The target was a DUF4864 domain-containing protein from Cyanophyceae: MLISDSDRATIRSVVEQQLQAFQKDDAAGAFAFASPGIQQQFRTAENFMHMVKIAYEAVYRPRSVLFENLATVEGIPAQPVLLLDSEGIPIRAIYLMEKQFDNSWRINGCYLVSLTA

The starting binder was a 124-residue nanobody: QVQLQESGGGLVQAGGSLRLSCTTSGFNIELSSMSWFRQAPGEEREFVGAISKFDSSTDYADSVKGRFTISRDNAKNTFYLQMNSLKTEDTAVYYCAKLNTEGLPGLKPGRIYWGQGTQVTVSS

This is the structural model for those sequences.
């Protein structure tokens, strides 16, 4: 793993803060943790929040949150987080992380993996 | 290859109705949350409404709530926007959108995939 302990802590903090911003319905705050590429796709914090509510419901209002070990996929840091959705169904969110020129971290993607095959 | 193709746009008088279709391929519409956006000239693309993959619950922008209805026909891989009581302010290019929450092969996770758009013009 090429990720330092300091990077692991920073990555976790970024994801935690975005989850907290969703809890507060702070669209601007949640959007600020997205990478420039994600921000350009969604155009506005309001569009971002609308899409998260509908398409990432378990991220928007998880019943529980468990951070798993940070992974690297083809050189890209990936933060798995185990969530329970509003019905108590487990789902794993995989956050693809991007380091910025100022050495901060932002979320450059997220996909959901069903744990019930 | 995810494909989204809108149709059904056109010129309509204020107070009229129009139904837009979004024909999809390359993914399972039943397992996808789908949305409509619109863009007026000189404006940012704005959210119109969306439908959840799980319970078919819907969410709408305040400006269209009560006038627009989203539905889908899973057997036809088609996603619809029924627009009633149209206003001149509804004039825009309308886009069907899929957010890639599943990490489909060849697609970037967490990115929006758009159709080409269909023009709706509401005249007074």
């Amino acid at each position: 793993m090429l990720i330092s302990d300091s990077d692991r802590a920073t990555i976790r903090s970024v994801v935690e803060q975005q989850l907290q911003a969703f809890q507060k319905d702070d669209a601007a705050g949640a959007f600020a943790f997205a990478s420039p590429g994600i921000q350009q796709q969604f155009r506005t914090a309001e569009n971002f929040m609308h899409m998260v509510k509908i398409a990432y419901e378990a991220v928007y209002r998880p019943r529980s949150v468990l951070f798993e070990n940070l992974a690297t996929v083809e050189g890209i840091p990936a933060q798995p987080v185990l969530l329970l959705d509003s019905e108590g169904i487990p789902i794993r969110a995989i956050y693809l992380m991007e380091k910025q020129f100022d050495n901060s971290w932002r979320i450059n993607g997220c996909y959901l993996v069903s744990l019930t095959a | 290859q995810v494909q989204l193709q809108e149709s059904g746009g056109g010129l309509v008088q204020a107070g009229g109705s129009l139904r837009l279709s979004c024909t999809t391929s390359g993914f399972n519409i039943e397992l996808s949350s789908m949305s409509w956006f619109r863009q007026a000239p000189g404006e940012e693309r704005e959210f119109v409404g969306a439908i959840s993959k799980f319970d078919s619950s819907t969410d709408y922008a305040d400006s269209v709530k009560g006038r627009f209805t989203i539905s889908r026909d899973n057997a036809k891989n088609t996603f619809y926007l029924q627009m009633n009581s149209l206003k001149t302010e509804d004039t825009a290019v309308y886009y069907c959108a899929k957010l890639n929450t599943e990490g489909l092969p060849g697609l970037k996770p967490g990115r929006i995939y758009w159709g080409q758009g269909t023009q709706v013009t509401v005249s007074s």

The site had a helical part and a strand part. The nanobody's framework, CDR1 and CDR2 lay against the target helix carrying Asn47, His50, Met51, Ile54 and Ala55. CDR3 reached from there across target Ile38, Gln41, Phe42 and Tyr56 to the strand running from Asn108 to Leu112. Residues are numbered sequentially along each chain, not by an antibody scheme.

Every structure here, and every judgment that binding rose, fell or held, was computed rather than measured. Each variant was built on the best design so far, which I call the parent, and compared with it.

The first variant put aspartate in place of Glu102 and glutamate in place of Gly110, both in CDR3. The predicted effect on binding was strongly unfavorable. Glu102 had only grazed target Tyr111 and Leu112, while Gly110 sat lightly against target Ile38, Phe42, Tyr56 and Cys110. The variant could not be placed reliably on the target. I suspect a carboxylate was costly among such hydrophobic neighbors, but the two swaps were not separated.

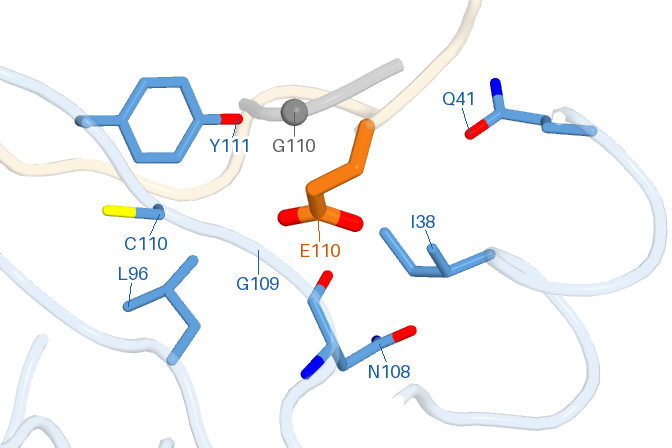
Glutamate (orange) in place of binder Gly110 (gray), with target residues including Ile38, Gln41 and Cys110 in blue. The close-ups each come from a single predicted structure, whose polar contacts are dashed; the text counts only contacts that most of the models share.

Next came isoleucine in place of Pro109 in CDR3, and the prediction, in short, was much worse. The proline had rested on Leu96 and Tyr111 of the target's strands, and without it no dependable binding arrangement emerged. Isoleucine is also hydrophobic, so the ring's shape or its restraint on the loop backbone probably mattered.

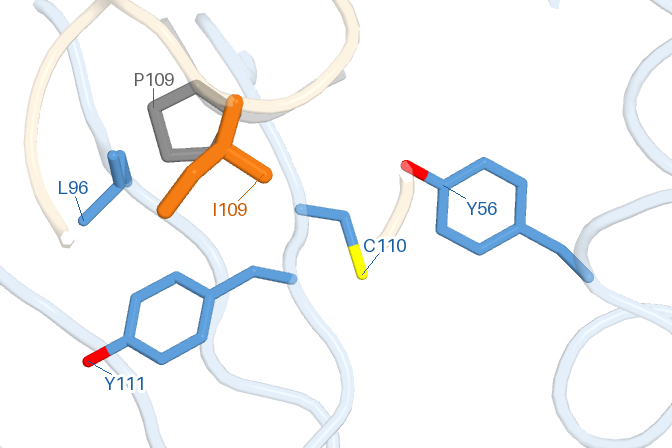
Isoleucine in place of binder Pro109, with target Tyr56, Leu96, Cys110 and Tyr111.

Methionine in place of Thr101, also in CDR3, was predicted to hurt binding badly. Threonine had packed against target Ala55 and Tyr56 while its backbone hydrogen-bonded to that of target Leu112. The variant's model was too uncertain to read, but a long side chain may not fit where the two main chains come so close.

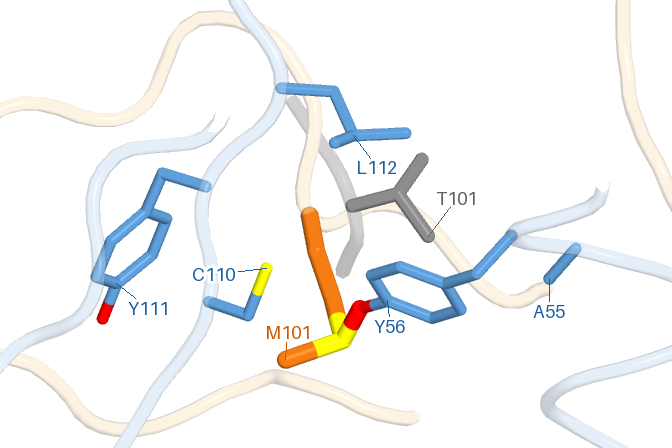
Methionine in place of binder Thr101, with target Ala55, Tyr56 and Leu112.

With aspartate in place of Ser33 in CDR1, variant and parent tied in computed binding. Serine had touched target Ala55. Aspartate reached Ile54 as well, and elsewhere binder Arg45 and Thr101 picked up packing on target Arg43 and Leu112, respectively. The extra contact brought no evident benefit, and serine stayed.

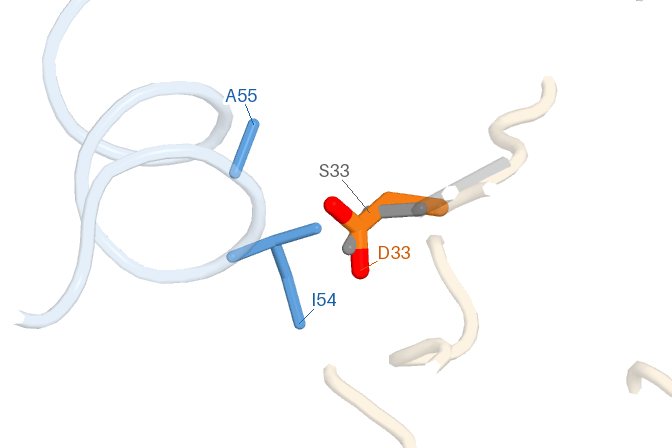
Aspartate in place of binder Ser33, with target Ile54 and Ala55.

Threonine in place of Ser52 in CDR2 had an unfavorable effect on predicted binding. Serine had just brushed target Ile54, whereas threonine packed against it. CDR3 gained contacts with target Tyr56 and Leu112, but framework Phe47 came off target Met51. The added methyl may have shifted how the nanobody sat on the helix, though the contacts give no clear explanation.

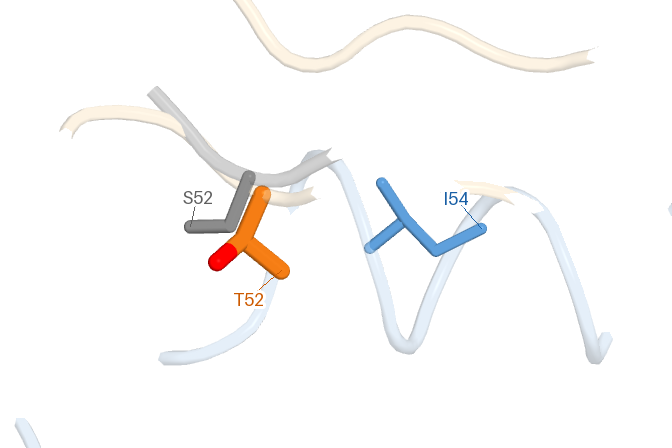
Threonine in place of binder Ser52, with target Ile54.

I would sum up the prediction for isoleucine in place of binder Thr101 as far worse. With no trustworthy pose, the fate of threonine's contacts with target Ala55, Tyr56 and Leu112 could not be followed. Isoleucine keeps the beta branch but trades the hydroxyl for an ethyl group, suggesting that the position needed small size, the hydroxyl, or both.

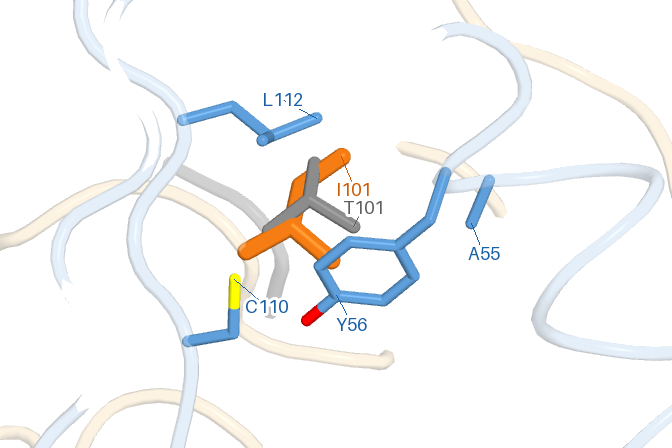
Isoleucine in place of binder Thr101, with target Ala55, Tyr56, Cys110 and Leu112.

Tyrosine in place of Gly103 in CDR3 was predicted to help binding. Glycine had made only glancing contact with target Tyr111. The new ring lay against target Val73, Glu74 and Tyr111, and the residue hydrogen-bonded to Glu74. An aromatic ring with a polar tip plausibly suited a hydrophobic patch bordered by an acid. This variant became the parent.

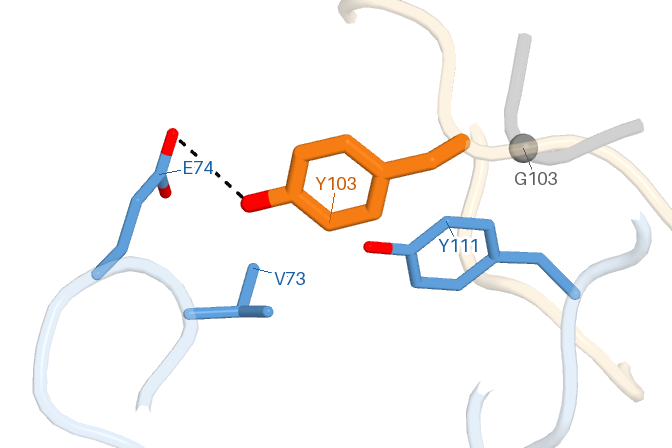
Tyrosine in place of binder Gly103, with target Val73, Glu74 and Tyr111.

Leucine in place of Phe54 in CDR2 came with isoleucine in place of Gly110 in CDR3, and the advantage in modelled binding went to the parent. Leucine gave up the phenylalanine's faint contacts with target Ile54, Ala55 and Leu112. The new isoleucine packed against target Ile38, Phe42, Tyr56 and Gly109, and the loop gained backbone hydrogen bonds to target Gln41 and Glu74. However, binder Arg111 lost its packing on target Ile38 and Gln41, and binder Ser52 left target Ile54. Filling one space may have displaced its neighbors.

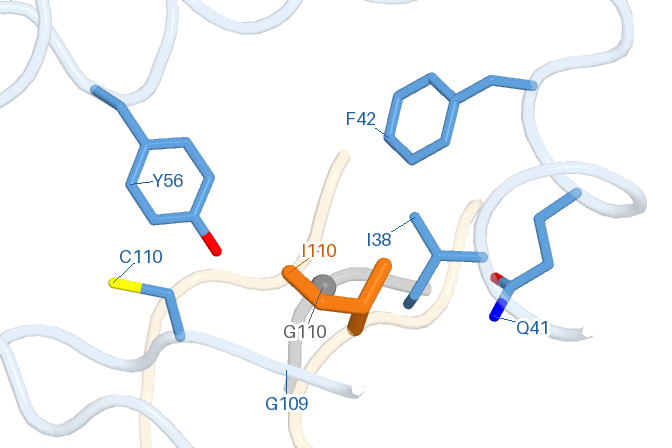
Isoleucine in place of binder Gly110, with target Ile38, Gln41, Phe42, Tyr56 and Gly109.

Isoleucine in place of binder Phe54, alone, had essentially no effect on predicted binding and was not kept. Like leucine, it held no lasting contact with the target. The ring's faint contacts therefore seemed dispensable, which points to the Gly110 swap as the likelier problem in the previous variant.

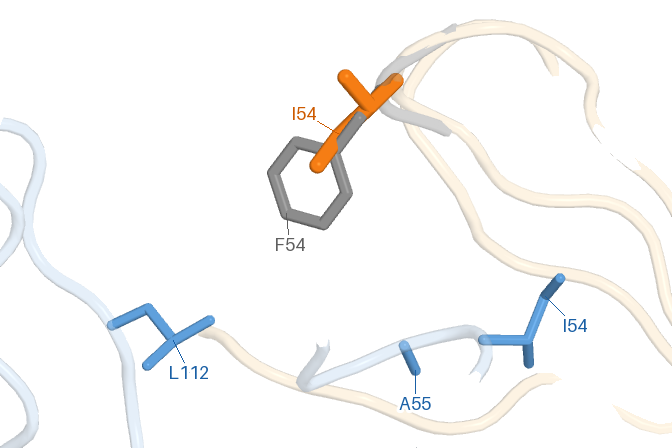
Isoleucine in place of binder Phe54, with the target's Ile54, Ala55 and Leu112.

For phenylalanine in place of Ile29 in CDR1 with arginine in place of Ser56 in CDR2, the prediction was, in a word, better. Position 29 had no stable target contact before or after. Ser56 had none either, but the long, positively charged arginine formed a salt bridge with Glu87 in a target loop. That bridge is the natural explanation, although neither swap was tested alone. Both went into the new parent, alongside Tyr103.

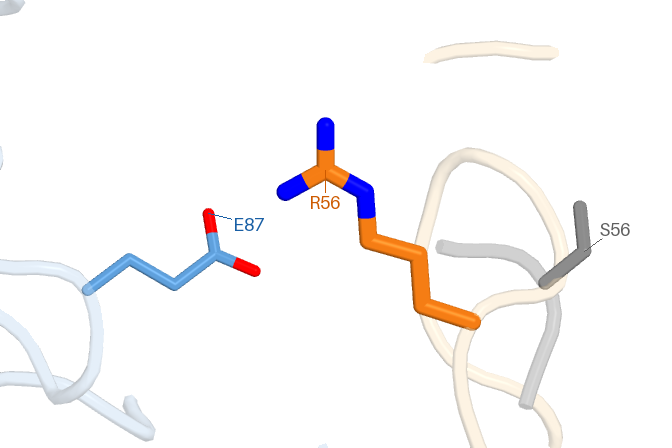
Arginine in place of binder Ser56, with target Glu87.

Phenylalanine in place of Leu99 in CDR3 was neutral for computed binding. Leucine had nestled among target Phe42, Met51, Ala55 and Tyr56, while the ring settled on Met51, Ile54 and Ala55. CDR3 gained packing on target Leu96 and Gly109, but binder Ser35 and Phe37 lost target Met51, and binder Phe47 lost its backbone hydrogen bond to target Asn47. Gains and losses apparently cancelled, and leucine stayed.

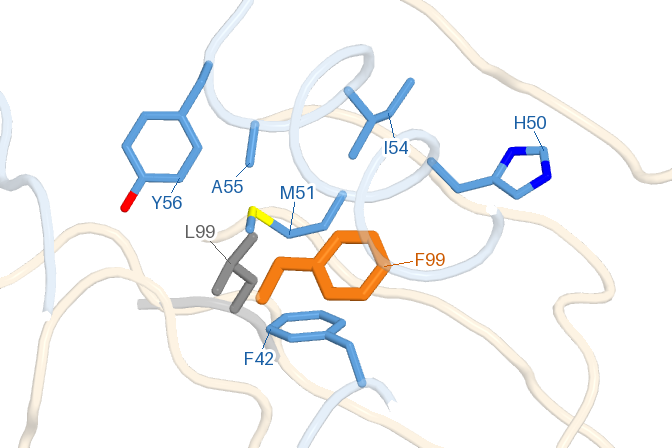
Phenylalanine in place of binder Leu99, with target Phe42, Met51, Ile54, Ala55 and Tyr56.

Arginine in place of Glu30 in CDR1, with glutamine in place of Arg111 in CDR3, finished level with the parent in predicted binding. Position 30 had no firm contact either way. Arg111 had lain along target Ile38 and Gln41 and hydrogen-bonded to the side chain and backbone of target Asn108, while glutamine kept only the Gln41 packing. Those bonds may have been worth less than they looked, unless the other swap compensated. Neither swap was kept.

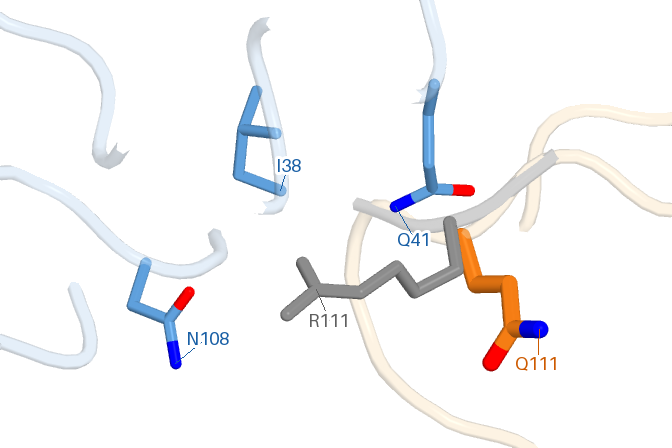
Glutamine in place of binder Arg111, with target Ile38, Gln41 and Asn108.

Phenylalanine in place of binder Ser33 with tryptophan in place of Thr101 had a very unfavorable effect on modelled binding. Phenylalanine extended the serine's contact with target Ala55 to Met51 and Ile54. Tryptophan kept target Tyr56 and the backbone bond to Leu112, but no longer packed on Ala55 or Leu112. Nearby, binder Leu99 lost target Ala55, and binder Asn100 lost its backbone hydrogen bond to target Tyr56. The added bulk probably pushed this stretch of CDR3 out of position.

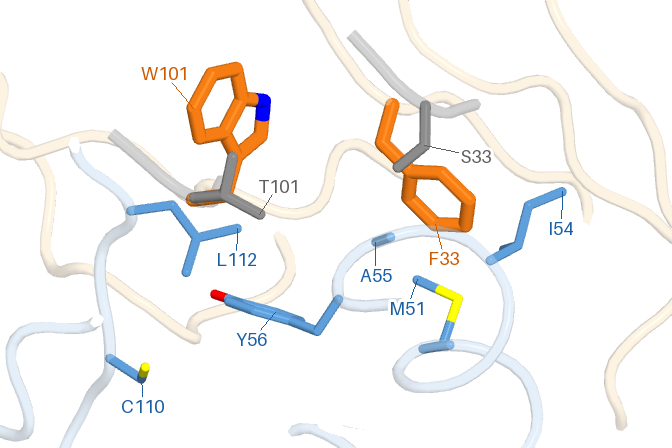
Tryptophan in place of binder Thr101 and phenylalanine in place of Ser33, with target Met51, Ile54, Ala55, Tyr56 and Leu112.

Within CDR3, tyrosine in place of Thr101 with leucine in place of Gly110 was expected to weaken binding greatly. Tyrosine retained the threonine's contacts. Leucine exchanged the glycine's backbone bond to target Tyr56 for packing on Ile38 and Phe42 and backbone bonds to Gln41 and Asn108. Binder Leu107 and Lys108 also gained contacts, but Leu99, Asn100 and Tyr103 lost theirs with target Ala55, Tyr56 and Val73, respectively. I read this as a rearranged loop whose new contacts did not repay the old.

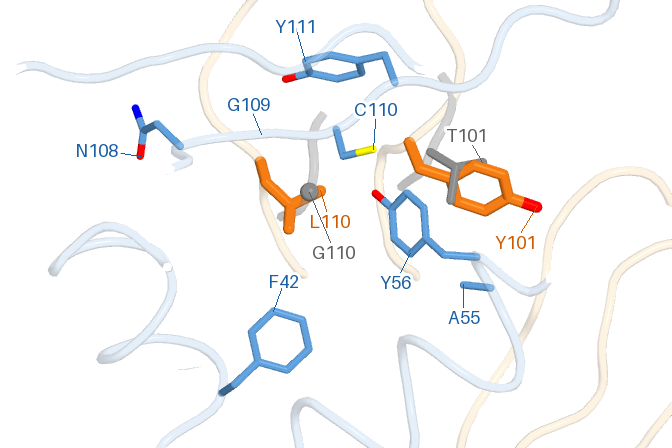
Tyrosine in place of binder Thr101 and leucine in place of Gly110, with target Phe42, Ala55, Tyr56 and Asn108.

With isoleucine in place of binder Ser52 and tyrosine in place of Leu99, the parent led by a wide margin in predicted binding. Position 52 still touched target Ile54. Tyrosine, like phenylalanine before it, left target Phe42 and Tyr56 for Ile54. Binder Ser35 and Phe37 again lost target Met51, and Phe37 also lost Asn47. Since phenylalanine had been tolerated, the cost may have come from the hydroxyl, the larger residue at 52, or both.

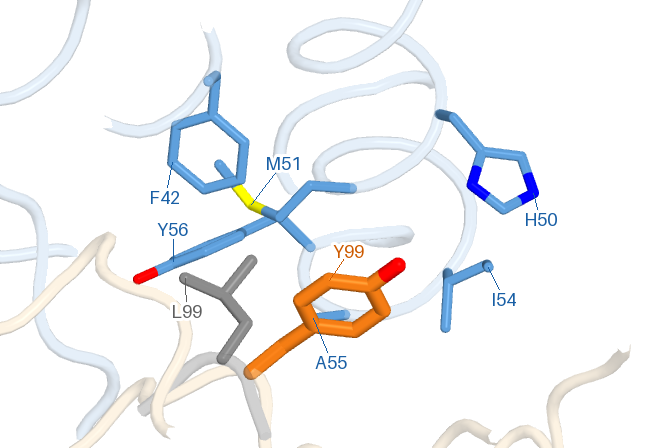
Tyrosine in place of binder Leu99, with target Phe42, Met51, Ile54, Ala55 and Tyr56.

The computed effect on binding of tryptophan in place of Ala50 in CDR2 was sharply unfavorable. Both residues touched target Ile54, but with tryptophan, binder Phe47 lost its hold on target Asn47 and Met51, and the bridge from binder Arg56 to target Glu87 broke. The indole seems to have acted as a wedge.

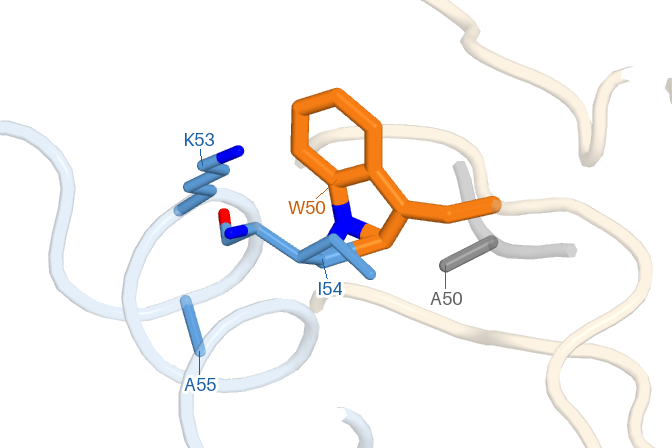
Tryptophan in place of binder Ala50, with target Lys53, Ile54 and Ala55.

For isoleucine in place of both Ala50 in CDR2 and Asn100 in CDR3, my word for the prediction would be neutral. Ile50 added target Met51 to the Ile54 contact, and Ile100 kept the bond to target Tyr56, as a backbone interaction can. Meanwhile binder Arg45, Thr101 and Tyr103 each lost a contact, with target Asn47, Leu112 and Val73, respectively. Moderate bulk at 50 seemed tolerable in this pairing, but the parent stayed.

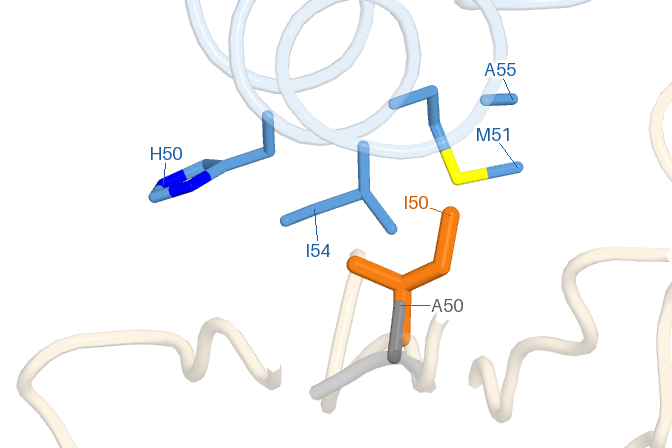
Isoleucine in place of binder Ala50, with target His50, Met51, Ile54 and Ala55.

Isoleucine in place of both Tyr103 and Pro109 in CDR3 was predicted to hurt binding. Both positions still touched target Tyr111, but 103 lost target Val73 and the hydrogen bond to Glu74, and 109 lost target Leu96. Binder Gly110 gained a backbone bond to target Gln41, while binder Leu99 and Asn100 let go of target Ala55 and Tyr56, respectively. The result fitted the earlier single swaps, which had favored a ring at each position.

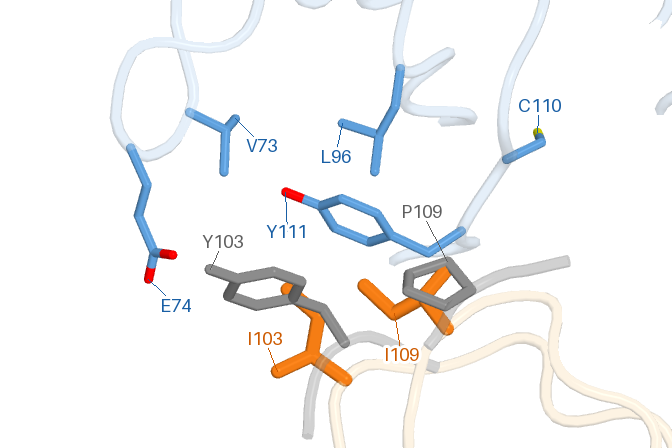
Isoleucine in place of binder Tyr103 and Pro109, with target Val73, Glu74, Leu96 and Tyr111.

The best design overall carried Phe29, Arg56 and Tyr103, and was predicted to bind far better than the start: QVQLQESGGGLVQAGGSLRLSCTTSGFNFELSSMSWFRQAPGEEREFVGAISKFDRSTDYADSVKGRFTISRDNAKNTFYLQMNSLKTEDTAVYYCAKLNTEYLPGLKPGRIYWGQGTQVTVSS

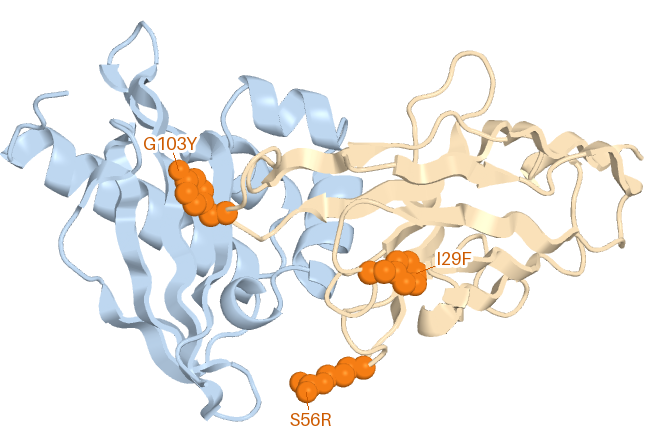
The final complex, with the target pale blue, the binder pale orange and the side chains that differ from the start as orange spheres.

In the confidently modelled final interface, binder Phe37, Phe47 and Leu99 gathered around target Met51, while Thr101 paired its backbone with target Leu112 and Pro109 covered target Leu96 and Tyr111. The predictions favor preserving that core, with a hydrophobic leucine or phenylalanine at 99, threonine at 101 and proline at 109. Around it, they favor tyrosine at 103 to meet target Val73, Glu74 and Tyr111, and probably arginine at 56 to reach target Glu87, though that was seen only with Phe29. Binder positions 54 and 111 looked more forgiving, and 33 accepted aspartate.

What the predictions mostly disfavor is bulk where the surfaces already meet. On the binder, that means avoiding larger residues at 101 and tryptophan at 50, and keeping serine at 52. Glycine also looks safest at 110, although its replacements always came with a second swap. Larger side chains there and elsewhere often added contacts of their own while their neighbors lost some, so a swap is best judged across the whole interface.